Mutating a minibinder against acyl carrier protein

The target is acyl carrier protein from Corynebacterium.

Target sequence: MLLLMTSIDSPDSGIERRTADLKTLAGILQDTTGVDASEITPDTNLVEDLHISSLSLIETTVRAEEALGVQLEDEHVLSFNTVGDFLDYVDGLRVLSAREKTGAQ

Starting binder sequence: SPFSLEDLEEFFEELEEIFDSDPSREEIIRFLEELRRSLRSPEAREIVRRMIEAVRRADFGSRAGRFSVFRQVYRFLLLMARFRRRRRRRARQ

In silico complex, binder last:
Amino acid sequence: MLLLMTSIDSPDSGIERRTADLKTLAGILQDTTGVDASEITPDTNLVEDLHISSLSLIETTVRAEEALGVQLEDEHVLSFNTVGDFLDYVDGLRVLSAREKTGAQ
Amino acid sequence: SPFSLEDLEEFFEELEEIFDSDPSREEIIRFLEELRRSLRSPEAREIVRRMIEAVRRADFGSRAGRFSVFRQVYRFLLLMARFRRRRRRRARQ
């Protein structure tokens, strides 16, 4: 009698948040790398496809923290290979934040 | 305002040059001391002072330690630039 996860998703589901986050991050990456945001997908490789420099990665990280409302740890950022890795990390941070603080303050 | 417009652009240019040159700890500290001296706000100067102390303690042999330092500096300058741009748009009339 339990509904499938896909049938109980709401407009605020993690899938819709991830889609919005991708759009935001792709816009930032367009600004910092010059690659058109419409060409950026979760499979896009930061080094091989975007040729992101260390400085562009720093700028991207700072702007992403502000735009997405998260705090990104340096070791994790330096470990990312793809845009999807970035999004996966953000998803995890949002889930933890939402579970801890939604009712208290 | 803690910066003139000309000073801020010069600091971004210098930061970009420093980052490209694989700088020593001492070069970063010198940059930050220069930045701190150009600031009028006690709060902004304290932020930069804390950045200098972080650089003194950073593991500059590690990529993560260097990344952390440059991210803090860049974030500070970016916030100052955004504050400046809003005032510039008004003043250009």
């Amino acid at each position: 009698m339990l509904l499938l996860m896909t049938s109980i998703d709401s407009p605020d589901s993690g899938i819709e948040r991830r889609t919005a986050d991708l759009k935001t991050l792709a816009g930032i990456l367009q600004d910092t790398t010059g690659v058109d945001a419409s060409e950026i997908t979760p499979d896009t490789n930061l080094v091989e496809d975007l040729h992101i420099s260390s400085l562009s990665l720093i700028e991207t990280t700072v702007r992403a923290e502000e735009a997405l409302g998260v705090q990104l740890e340096d070791e994790h950022v330096l470990s990312f290979n793809t845009v999807g890795d970035f999004l996966d990390y953000v998803d995890g941070l949002r889930v933890l934040s939402a579970r801890e603080k939604t009712g208290a303050q | 305002s803690p910066f003139s417009l000309e000073d801020l652009e010069e600091f971004f240019e210098e930061l970009e040059e420093i980052f490209d040159s694989d700088p020593s700890r001492e070069e970063i500290i010198r940059f930050l001391e220069e930045l701190r001296r150009s600031l009028r706000s006690p709060e902004a100067r304290e932020i930069v002072r804390r950045m200098i102390e972080a650089v003194r303690r950073a593991d500059f042999g590690s990529r993560a330690g260097r990344f952390s330092v440059f991210r803090q500096v860049y974030r500070f300058l970016l916030l100052m630039a955004r504050f400046r741009r809003r005032r510039r748009r008004r003043a250009r009339q």

All structures and outcomes here are computed predictions rather than measurements, and real binding may differ.

Trial 1. What does F19→T + Y74→N do to the starting binder?

Prediction: The variant underperforms in silico, so the starting sequence remains the working design. Aromatic side chains in binder helices 1 and 4 give way to small polar ones. Neither version has a reliable placement on the target, so contacts cannot explain the difference.

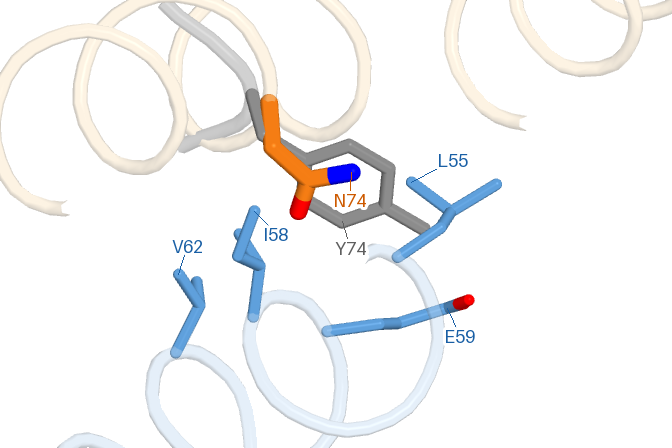
Y74→N is shown with target L55, I58, E59 and V62, with the old side chain gray, the new one orange and target residues blue. In every panel, a dashed line is a polar contact in that particular model; some don't hold up in repeat predictions, and the text doesn't count them.

Trial 2. How does F19→N + R71→Q fare?

Prediction: Predicted binding is reduced, and the pair is dropped. Neutral amides replace a ring in helix 1 and a positive charge in helix 4. The binding mode stays uncertain, as does the cause of the decline.

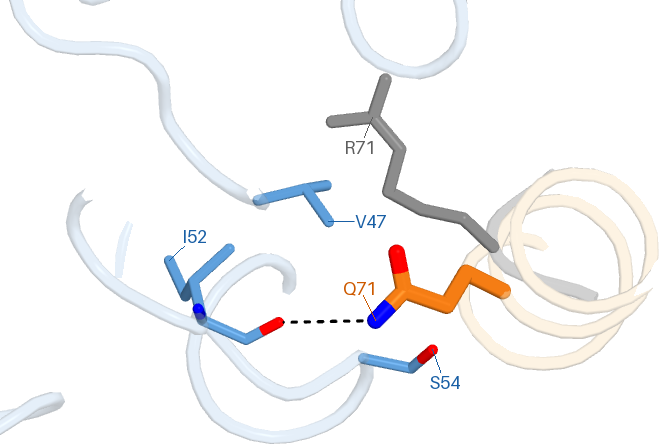
R71→Q appears with target V47, I52 and S54, with the old binder overlaid on the new pose.

Trial 3. What follows from F67→Y + S68→N?

Prediction: This pair underperforms in silico and is set aside. At neighboring positions in helix 4, a ring gains a hydroxyl and serine becomes a larger amide. No dependable contacts exist to compare.

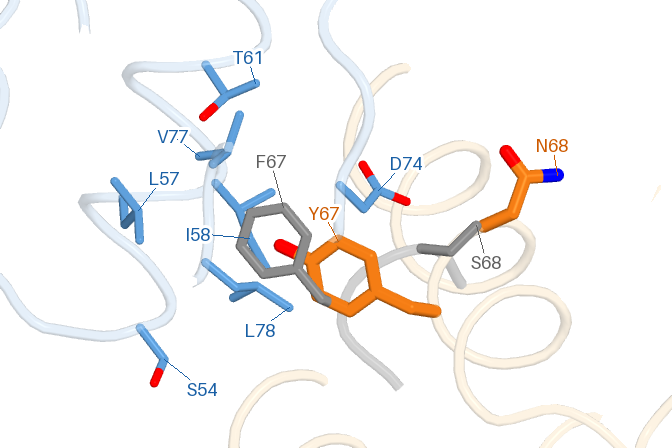
F67→Y + S68→N is drawn with target S54, L57, I58, T61, D74, V77 and L78.

Trial 4. What is the effect of R71→Q + L79→Y?

Prediction: The mutations reduce predicted binding and are not kept. Helix 4 loses a charge and gains an aromatic ring, but where the binder sits is still too uncertain to suggest a reason.

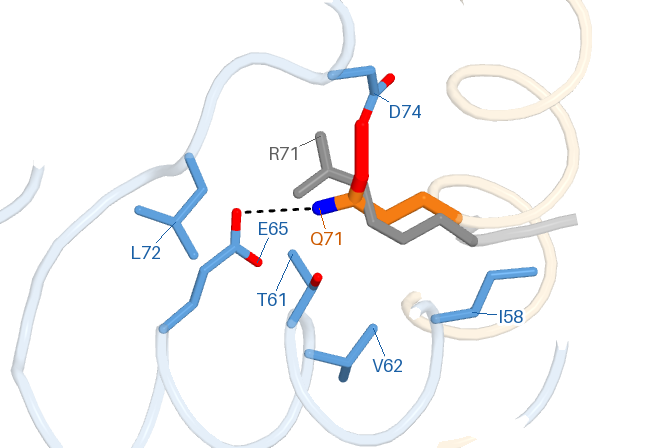
R71→Q is shown with target I58, T61, V62, E65, L72 and D74.

Trial 5. What happens with A64→L?

Prediction: It outperforms the starting binder in silico and becomes the working design. With alanine at this helix 4 position, the binder had no well-defined placement. Now L64 rests against target D74, E75 and L78. The longer hydrophobic side chain probably helps seat the helix by reaching the target leucine and the nonpolar parts of the two acidic residues.

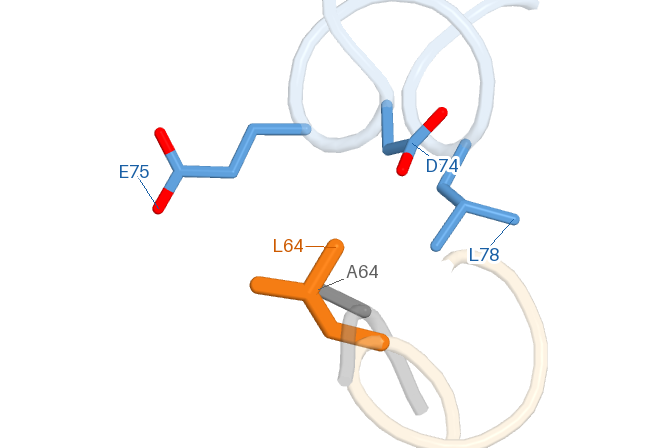
A64→L appears with target D74, E75 and L78.

Trial 6. How does the working design respond to F67→M?

Prediction: Predicted binding is sharply reduced, so F67 stays. From helix 4, its ring nestles among target L57, I58, D74, V77 and L78, whereas the methionine variant cannot be placed with confidence. Both residues are hydrophobic, which suggests that this mostly nonpolar patch prefers the shape of a flat, rigid phenyl ring to a flexible chain.

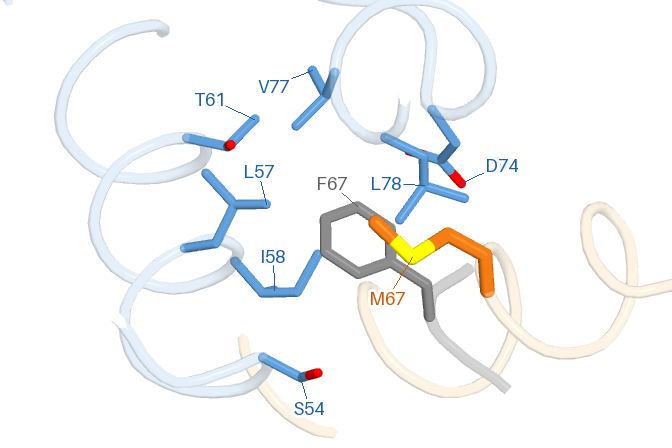
F67→M is drawn with target S54, L57, I58, T61, D74, V77 and L78.

Trial 7. What comes of D20→R + L78→Y?

Prediction: Predicted binding is greatly improved, and both mutations are carried forward. In helix 4, binder L78 only grazed target V62 and R63, while Y78 packs against both and hydrogen-bonds to target E66. In helix 1, D20 had no lasting contact, R20 just brushes target L55, and binder F19 loses its contact with target I58. Tyrosine seems well suited to a spot with nonpolar surface beside a carboxylate, though the two mutations' contributions cannot be separated.

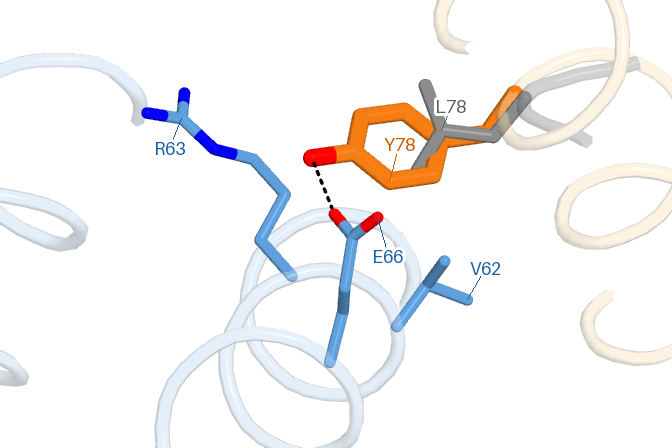
Binder L78→Y is shown with target V62, R63 and E66.

Trial 8. How does F67→Y + R82→E compare?

Prediction: It underperforms the working design in silico and is discarded. Y67 keeps most of the ring's contacts and adds a hydrogen bond to target T61, but loses target V77. Farther along helix 4, R82 formed a salt bridge with target E66, and E82 finds no stable partner. Either a hydroxyl in a nonpolar patch or a negative charge near an acidic surface could be responsible.

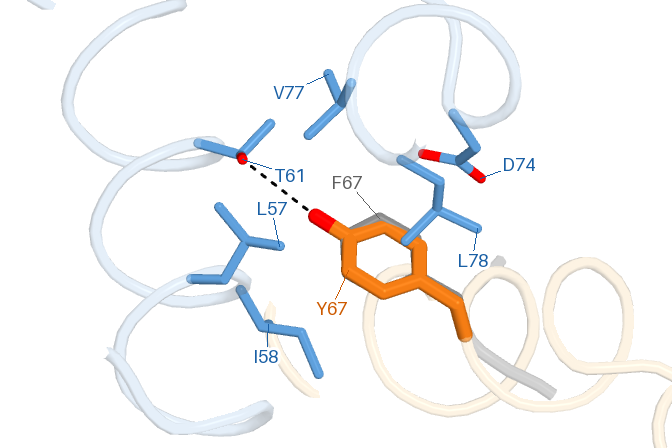
F67→Y appears with target L57, I58, T61, D74, V77 and L78.

Trial 9. What does L64→V + F67→Y do?

Prediction: It underperforms by a wide margin in silico, and neither mutation is kept. V64 still meets target E75 and L78 but no longer reaches D74. Y67 again loses target V77, this time without the hydrogen bond. New packing of binder R71 on target D74, and of binder R82 on target E66, apparently cannot offset a looser fit at the mutated positions.

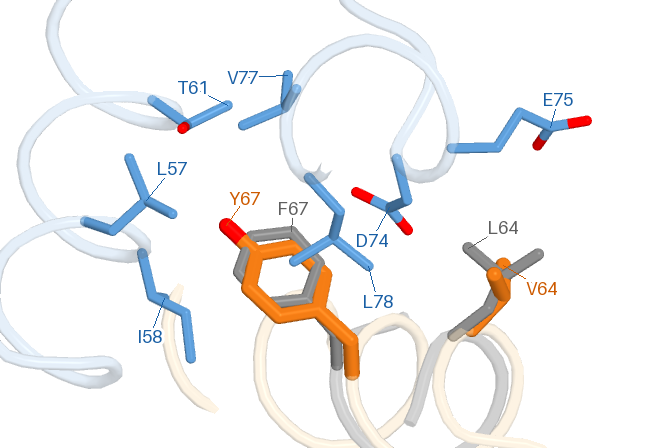
L64→V + F67→Y is drawn with target L57, I58, T61, D74, E75, V77 and L78.

Trial 10. Where does L64→M + R75→W lead?

Prediction: Predicted binding is strongly reduced, and the working design stands. L64 lay against target D74, E75 and L78, while R75, also in helix 4, packed on target V62 and formed a salt bridge with E65. The variant has no trustworthy pose. Tryptophan cannot supply that salt bridge and methionine lacks leucine's branched shape, so either may contribute.

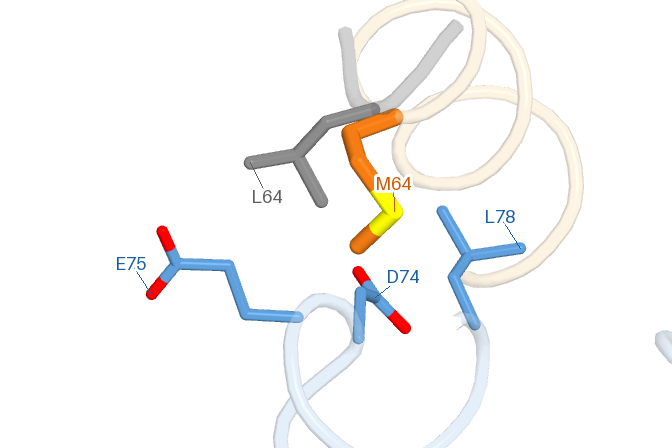
L64→M is shown with target D74, E75 and L78, with the variant overlaid on the earlier design's pose.

Trial 11. What about L64→F + R82→N?

Prediction: The pair heavily underperforms in silico and is dropped. F64 touches the same target residues as leucine, N82 gives up the salt bridge with target E66, and binder F19 gains a contact with target S54. The ring may fit less comfortably at position 64, but the contacts do not clearly account for so large a decline.

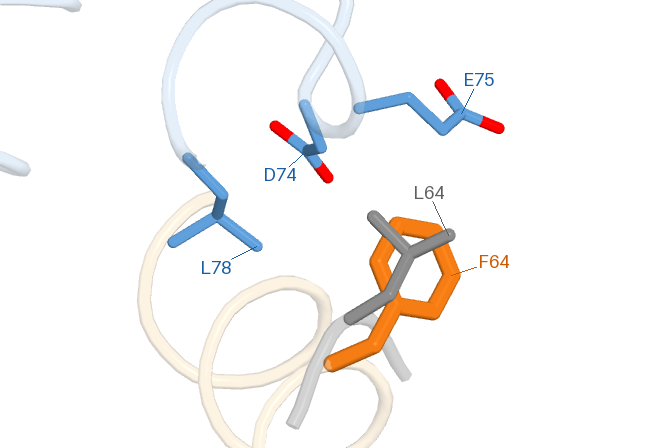
L64→F appears with target D74, E75 and L78.

Trial 12. How does F70→R + R82→Q turn out?

Prediction: The variant outperforms the working design in silico and takes its place. In helix 4, R70 preserves phenylalanine's packing on target I58 and adds a hydrogen bond to target S54. Q82 loses the salt bridge with target E66 and makes no consistent contact, so that bridge is dispensable here. Arginine at 70 may suit this acidic target by combining a nonpolar stem with a positive tip, although it is not tested alone.

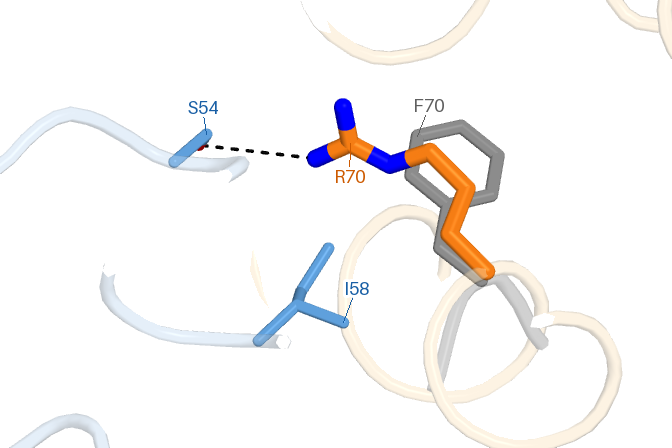
F70→R is drawn with target S54 and I58.

Trial 13. What is the effect of L64→R?

Prediction: Predicted binding is reduced, and leucine is retained. R64 still packs on target E75 and L78 and even forms a salt bridge with E75, but it loses contact with target D74. Leucine's particular fit appears to be worth more here than an added charge pair.

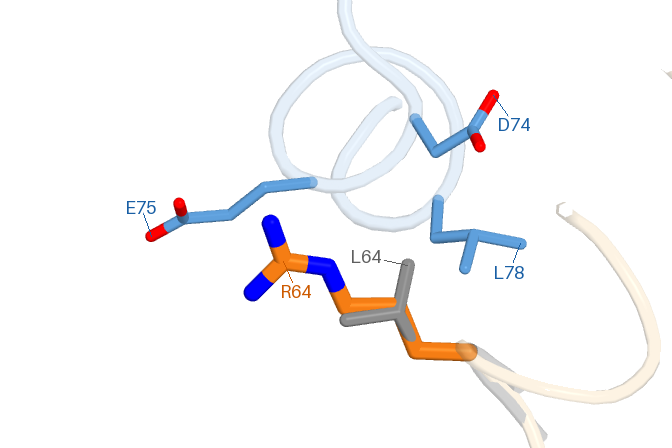
L64→R is shown with target D74, E75 and L78.

Trial 14. What happens with R71→W + R75→V?

Prediction: The variant underperforms severely in silico and is set aside. R71 lay across target I58, T61 and V62, formed salt bridges with target E65 and D74, and hydrogen-bonded to the backbone of target L72. R75 also engaged target V62 and E65. With both replaced, the binder's placement becomes uncertain, plausibly because hydrophobic side chains leave those carboxylates without charged partners.

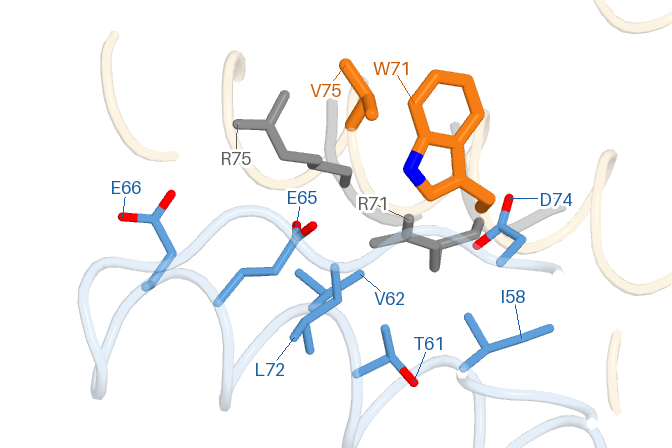
R71→W + R75→V appears with target I58, T61, V62, E65, E66, L72 and D74, with the variant overlaid on the earlier design's pose.

Trial 15. How does E16→R fare?

Prediction: Predicted binding is improved, and R16 joins the working design. In helix 1, E16 held a negative charge close to target E59, whereas R16 forms a salt bridge with that residue. Turning repulsion into attraction is the likely source of the gain.

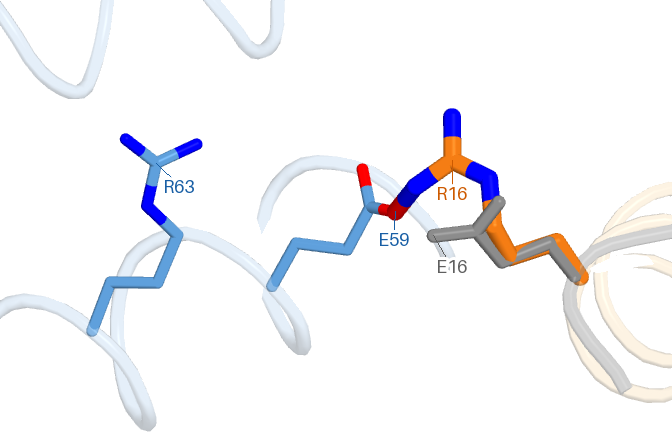
E16→R is drawn with target E59 and R63.

Trial 16. What follows from R36→L + F83→A?

Prediction: Predicted binding is essentially unchanged, and the pair is not adopted. Binder positions 36 in helix 2 and 83 in helix 4 make no persistent target contact before or after, which is consistent with the neutral result.

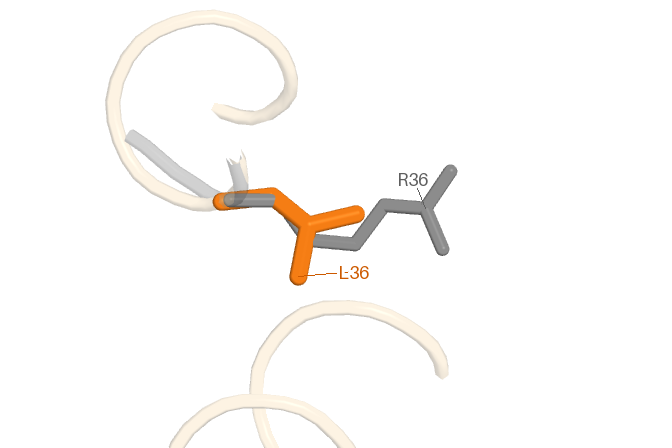
R36→L is shown with no target residue near enough to draw.

Trial 17. What does V55→A + S68→A do?

Prediction: It underperforms in silico and is not kept. S68 hydrogen-bonded to target D74, which A68 only skims, while position 55 in binder helix 3 has no steady target contact in either form. Binder R20 also loses its packing on target L55, and binder Y74 its hydrogen bond to target E59. The missing serine hydroxyl is a plausible cause, but V55→A might also disturb the binder's own packing.

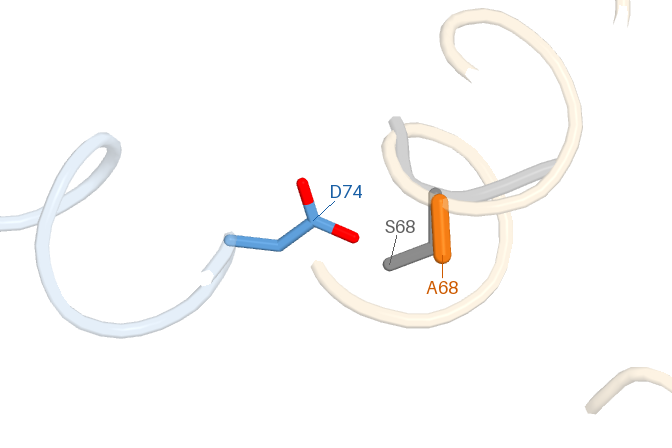
S68→A appears with target D74.

The best design overall comes from trial 15 and carries E16→R + D20→R + A64→L + F70→R + L78→Y + R82→Q. It far outperforms the starting binder in silico, and its interface is predicted with confidence.

Final binder sequence: SPFSLEDLEEFFEELREIFRSDPSREEIIRFLEELRRSLRSPEAREIVRRMIEAVRRADFGSRLGRFSVRRQVYRFLYLMAQFRRRRRRRARQ

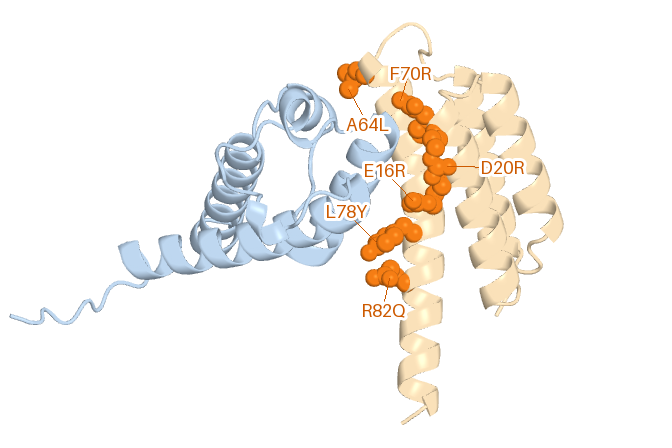
The whole final complex is shown with the target pale blue, the binder pale orange and the side chains that differ from the start as orange spheres.

The predictions favor a binder whose helix 4 combines closely fitting hydrophobic side chains with partners for the target's acidic residues. They prefer leucine at binder position 64, against target D74, E75 and L78, and phenylalanine at 67, on the patch formed by target L57, I58, V77 and L78. Nearby, binder R63 leans on target L78, and the small hydroxyl side chain of S68 bonds to target D74.

Along the rest of that helix, the favored side chains mostly combine packing with polar bonds. Binder R71 and R75 cover target V62 and pair with E65, R71 also reaches target D74, and R70 rests on target I58. Binder Y74 and Y78 pack around target V62 and hydrogen-bond to target E59 and E66, respectively. In the final model, target E66 also takes a hydrogen bond from binder Q82 and a salt bridge from R86. From helix 1, R16 pairs with target E59 and R20 lies against target L55.

The predictions argue against an acidic residue facing target E59, alanine or arginine at binder position 64, and methionine at 67. Evidence from paired mutations also discourages tyrosine at 67, other substitutes for L64, removal of the S68 hydroxyl, and hydrophobic replacements for R71 and R75.